# Shaping a nanobody against a SnoaL-like polyketide cyclase

A methionine, flexible and oily, sits beside polar amides on a helix of our target, a SnoaL-like polyketide cyclase from Hapalosiphonaceae. We will follow a nanobody directed at that surface. Every structure and binding effect here came from computation, not from measurement.

The target: MSNQNIMPILPEVTQKTIEDHYAAIHALDLDAWVATFAQDGQSYDPVGTPSIQGHAALTQFFQNMFGQFQNVEVTKESMFVVENQAAVKWAATGVTKSGRQFQCEGIDVFHINDSGKIQTLLAYWNPETLKKQLQS

The starting nanobody: QVQLVESGGGLVQAGGSLRLSCAASGIDVEDADMAWYRQDPGKQRALVARIYASDRLEYDDSVKGRFTISRDNAKNTVHLQMNSLKPEDTAVYYCNALWYLIGEEYWGQGTQVTVSS

Structure prediction before any mutation:
């Protein structure tokens, strides 16, 4: 009998999910973004705040966070994938609907489940730097 | 400083219409979640309608099909078109802005709507 003990998903699946996640942000595509998460998936954005858990809460978060942007460009400056986990250093630039330009950066840490969906996302970034840009 | 100034309230007979306006300064209405809340005496303010910065709309069930929230970015104003008014719509109506990215919430001073039988 063949040995079919493949516990972690392939790193290529992990990478694909993460690429889809950032592509959805770039496209400002709510449905595509939520679909990258497990049905019970959660995000800490930023780390230190209560988790955003499940598709309903993630939908509301996306609308609140990205609904104010006319466009956003996310660059993955580096990405390290180990089986079903990854860390990504990102940088983002964009324009709000009123025309204010902004930039921010951070690190996202992903845990991908056996179905290739984001089970946990930890977003390490400082919202105060964005707030100061929008108030200046 | 952010200011929200409501206008357009008043006395109207049941079945009539009113159009509330909220003029914003210090904030661009297209960057914020804008809402109308109502307050009955002795009660907390309750959401009536919201237009998110994403342009998604949310209405209290009691006003669906009768009220319409809209945003005029050029005039930096938000409106509540209130049709088929009922006596139970009588309340003080407040304009609200949530500037999510800043983490700040702002309120107007309110405008009285009175619907007579």

Each variant was built from, and compared with, the best design so far, which I will call the reference.

## The CDR2 edge

The first variant carried S54N, D55T and R56T, and predicted binding declined. In the reference, S54 had grazed target G67 and K97, R56 had grazed target Q63, and D55 had no lasting partner. The variant could not be placed reliably on the target, so contacts offered no explanation.

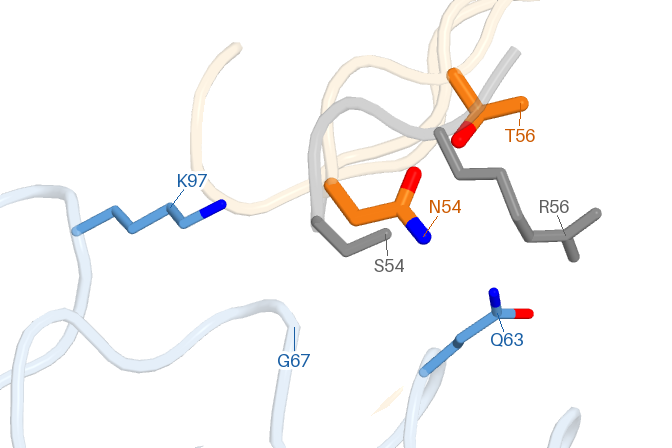
S54N and R56T near target Q63, G67 and K97, with old side chains gray, new ones orange and target residues blue. In every panel, a dashed line is a polar contact in that particular model; some don't hold up in repeat predictions, and the text doesn't count them.

With R56L alone, modelled binding held steady. Leucine rested against target Q63, which arginine had only brushed, while binder E104 lost its salt bridge to target K131. The two effects may have cancelled, and the starting design remained the reference.

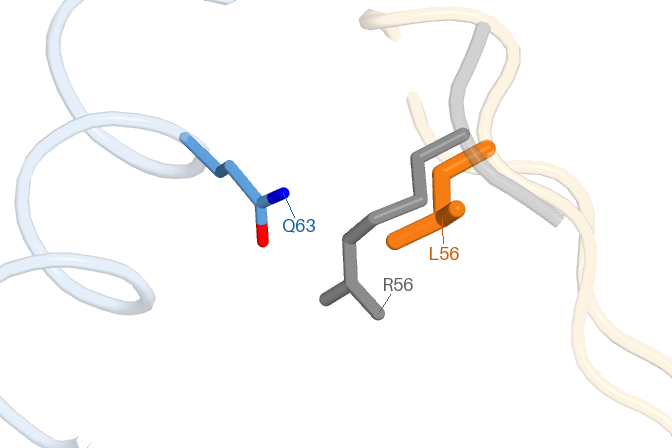
R56L beside target Q63.

## CDR3 and the hydrophobic patch

The binder was altered by L101I, and its predicted grip tightened. Leucine had lain against target M65, Q68, F69 and L134; isoleucine exchanged F69 for L130. Its side chain branches nearer the backbone, which perhaps suited this largely greasy patch. The gain came although binder I102 left target L134 and the E104 salt bridge disappeared. L101I was carried forward.

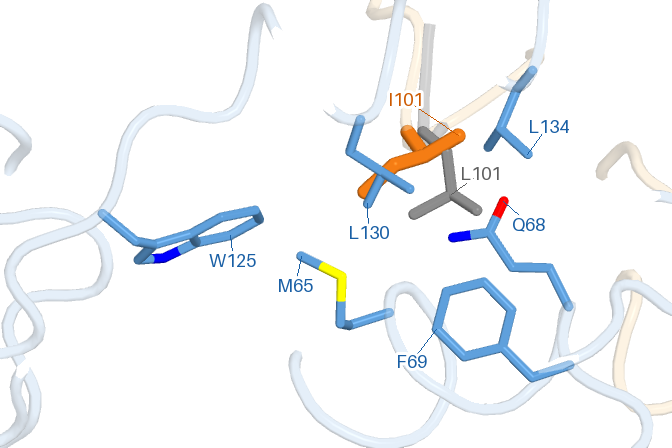
L101I among target M65, Q68, F69, W125, L130 and L134.

The set Y52F, Y100E and I101L underperformed the reference in the predictions. In CDR2, F52 settled against target N64, which tyrosine had only skimmed, and L101 traded target Q68 for F69. E100 hydrogen-bonded to N64 but gave up tyrosine's contact with target M65, and binder E104 came near the like-charged target E128. Replacing a ring with a charge beside methionine was a plausible cost, though not an isolated one.

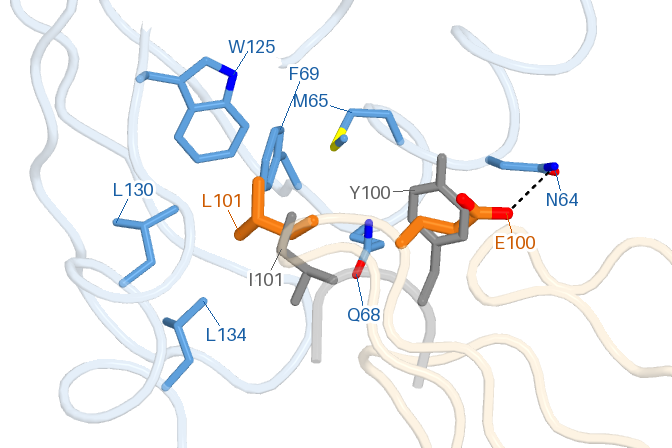
I101L and Y100E with target N64, M65, Q68, F69, L130 and L134.

## CDR1 and the serine loop

Next came D31N in the binder's CDR1, and the computed outcome was a steep decline. Aspartate had hydrogen-bonded to the backbone of target K97 and S98 and to the S98 side chain. Asparagine kept only the last bond, and several packing contacts shifted elsewhere. A carboxylate accepts hydrogen bonds through both oxygens, so it probably held this loop in a way the amide could not.

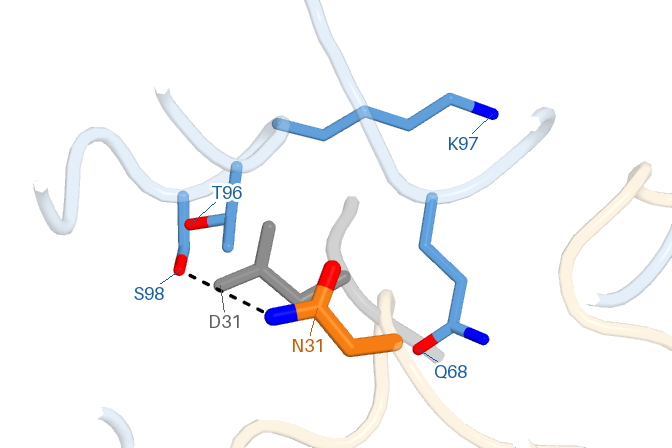
D31N with target Q68, T96, K97 and S98.

## CDR3 along the helices

With Y100F, predicted binding improved over the reference. The ring kept target N64 and M65 and added F61, suggesting that without its hydroxyl it fitted the nonpolar surface better. Among other shifts, binder D31 gained a hydrogen bond to target T96. This variant became the reference.

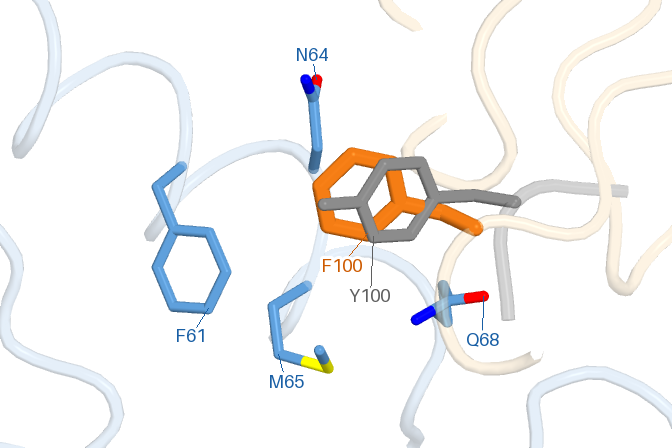
Y100F with target F61, N64, M65 and Q68.

The mutation G103E loosened the modelled grip sharply. Glycine had made no lasting contact, whereas glutamate formed a salt bridge with target K131. Over in CDR1, however, binder D31 lost its bonds to target T96 and the K97 backbone. Perhaps, in this background, the new ion pair came at the expense of the fit elsewhere.

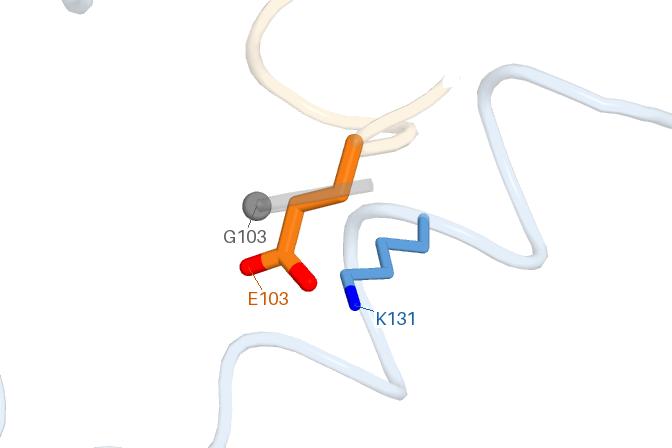
G103E beside target K131.

Together, D33N, L98F and W99N were predicted to outperform the reference. In CDR1, N33 hydrogen-bonded to target N64, which aspartate had scarcely reached. N99 exchanged tryptophan's packing against target L134 and Q135 for a hydrogen bond to target Q68, while binder position 98 had no steady contact either way. Amides can both donate and accept, which may have suited these amide partners, but no single mutation could claim the credit. All three were kept.

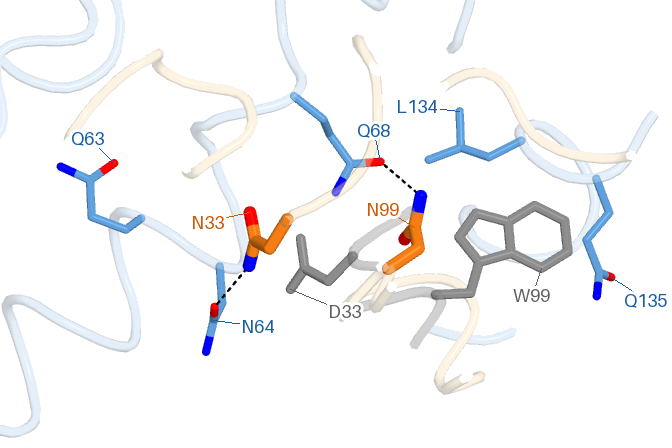
W99N and D33N with target Q63, N64, Q68, L134 and Q135.

## Around the rim

The next mutation was E30P in CDR1, and expected binding was essentially unchanged. Proline lay against target K97 and S98 just as glutamate had, so the charge seemed dispensable. The reference stayed as it was.

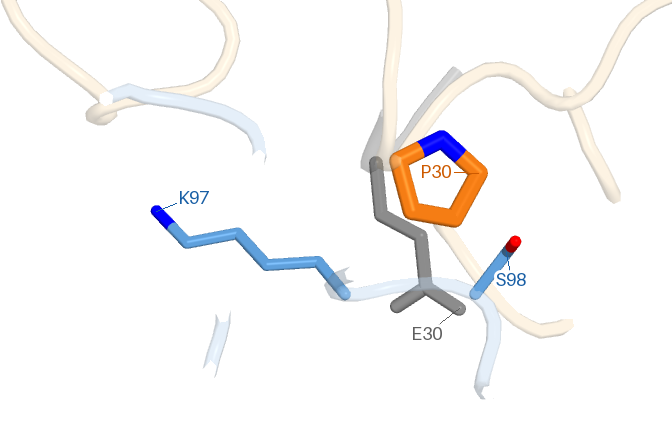
E30P beside target K97 and S98.

With E30P, Y52F and G103E combined, computed binding improved. P30 kept target K97 but left S98, and F52 added target Q60 to its contact with Q63. E103 again paired with target K131, while binder I102 lost its backbone hydrogen bond to that lysine. Each mutation had appeared before in a variant that failed to advance, so context evidently mattered. This time binder D31 kept its bonds, which may have been part of the difference. The trio entered the reference.

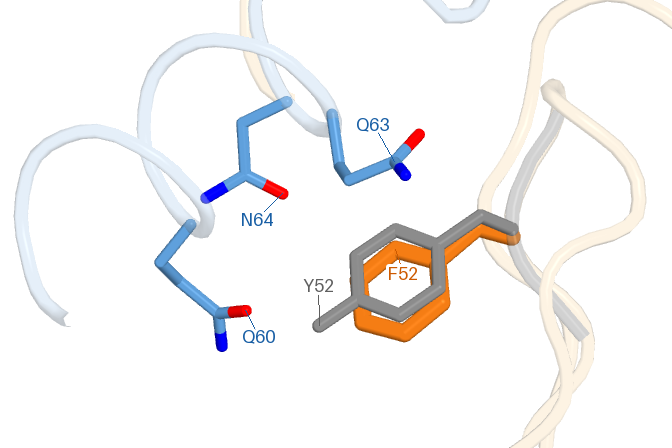
Y52F with target Q60, Q63 and N64.

The binder was altered by R56N, E58Q and I102L, and its predicted grip stayed about the same. N56 still touched target Q63, position 58 stayed clear of the target, and L102 met target K131, L134 and Q135 as isoleucine had. Hydrogen bonds from binder D31 to target T96 and from binder S54 to Q63 were lost. The set was not kept.

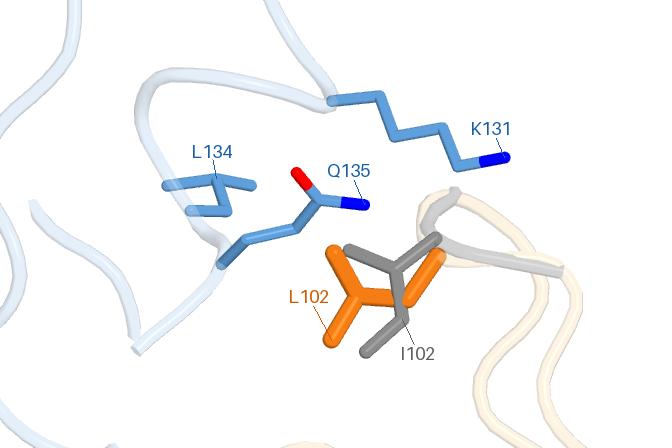
I102L with target K131, L134 and Q135.

## Across the three binder loops

The set P30R, F52P and I101L fell short of the reference in modelled binding. R30 gained a hydrogen bond to the target K97 backbone, and L101 kept all of isoleucine's partners. But P52 lost the ring's contacts with target Q60 and Q63, binder D28 lost its salt bridge to target R100, and binder D31 let go of target T96 and the K97 backbone. Any of these losses could have contributed.

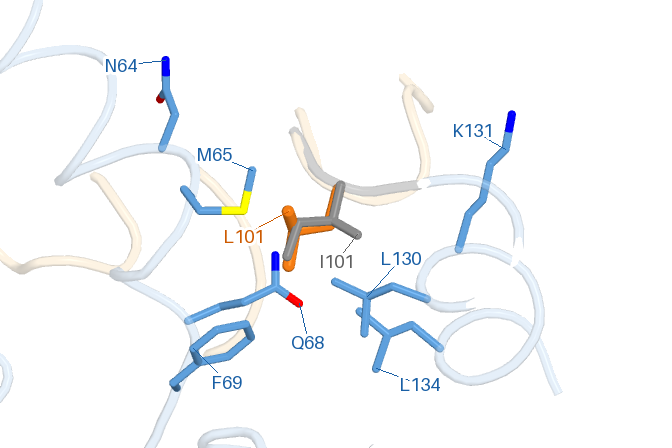
I101L among target N64, M65, Q68, F69, L130, K131 and L134.

Then came binder mutations D31E, N33R and I102L, with no real change in predicted binding. The longer E31 still bonded to target T96 and S98, including the S98 backbone, though no longer to K97. R33 preserved the hydrogen bond to target N64, and L102 retained its predecessor's contacts. Set beside D31N, this suggested that the carboxylate mattered more than side-chain length. The reference stood.

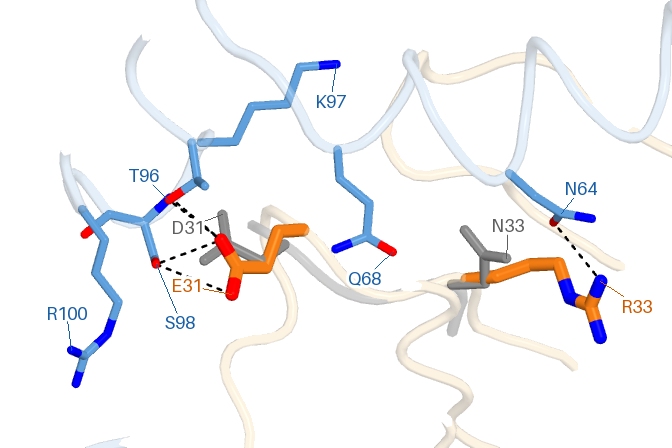
D31E and N33R with target N64, Q68, T96, K97, S98 and R100.

With A32Y, E58Q and I102L, modelled binding improved over the reference. Neither position 32 in CDR1 nor 58 in CDR2 made steady target contact, before or after. L102 kept target L134 and Q135 but left K131, and binder D31 lost its bond to target T96. These contacts did not explain the gain. An indirect effect of Y32 on loop shape was possible, but it was never tested alone. All three mutations were carried forward.

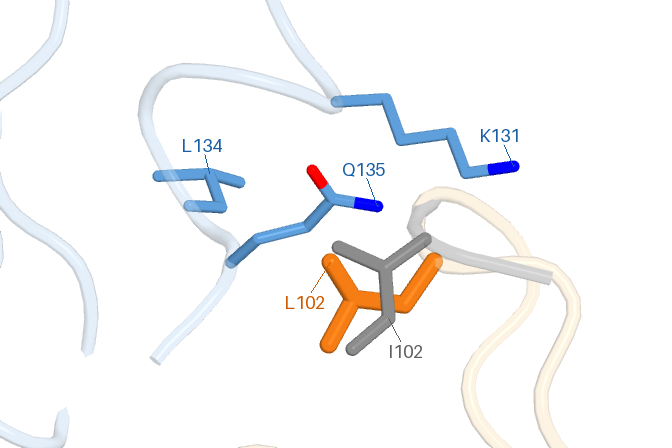
I102L beside target K131, L134 and Q135.

The single mutation R56N left the computed grip much as it was. Arginine had touched target L30 and Q63 and formed a salt bridge with the target's own D31. Asparagine kept only Q63, adding a hydrogen bond that perhaps compensated. It was not adopted.

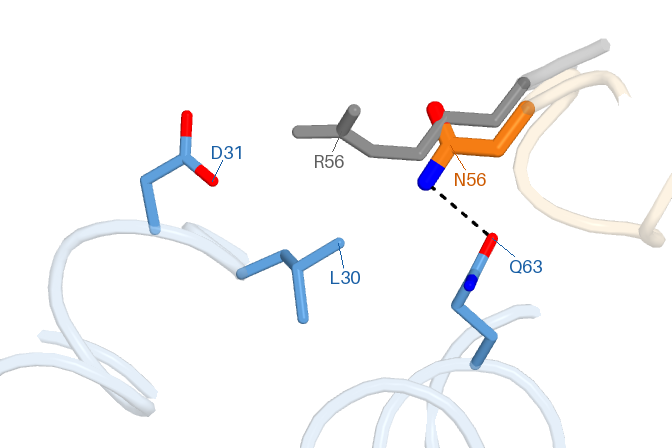
R56N with target L30, D31 and Q63.

## The whole interface

The best design overall was the variant that added A32Y, E58Q and I102L to the earlier L101I, Y100F, D33N, L98F, W99N, E30P, Y52F and G103E. Its predicted binding was far better than the starting nanobody's, and its interface was modelled with confidence.

The final nanobody: QVQLVESGGGLVQAGGSLRLSCAASGIDVPDYNMAWYRQDPGKQRALVARIFASDRLQYDDSVKGRFTISRDNAKNTVHLQMNSLKPEDTAVYYCNAFNFILEEEYWGQGTQVTVSS

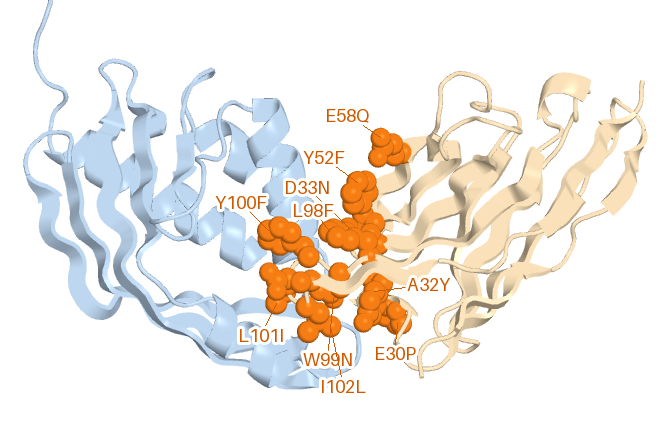
The whole final complex, with the target pale blue, the binder pale orange and side chains that differ from the start as orange spheres.

So what did this target want? At the hydrophobic patch, the predictions favored phenylalanine at binder position 100, against target F61 and M65, and isoleucine at 101, against target M65, L130 and L134. At the target's K97 and S98 loop, they favored a carboxylate at binder position 31.

Other preferences emerged only in combinations: asparagines at binder 33 and 99 for target N64 and Q68, a ring at 52 over target Q63, and glutamate at 103 facing target K131. Binder positions 30, 56 and 102 tolerated some variation.

The predictions argued against asparagine at binder 31 and, less directly, against glutamate at 100, proline at 52, or changing 54 through 56 to N, T and T together. They also warned against trusting a new salt bridge without checking the contacts across the rest of the interface.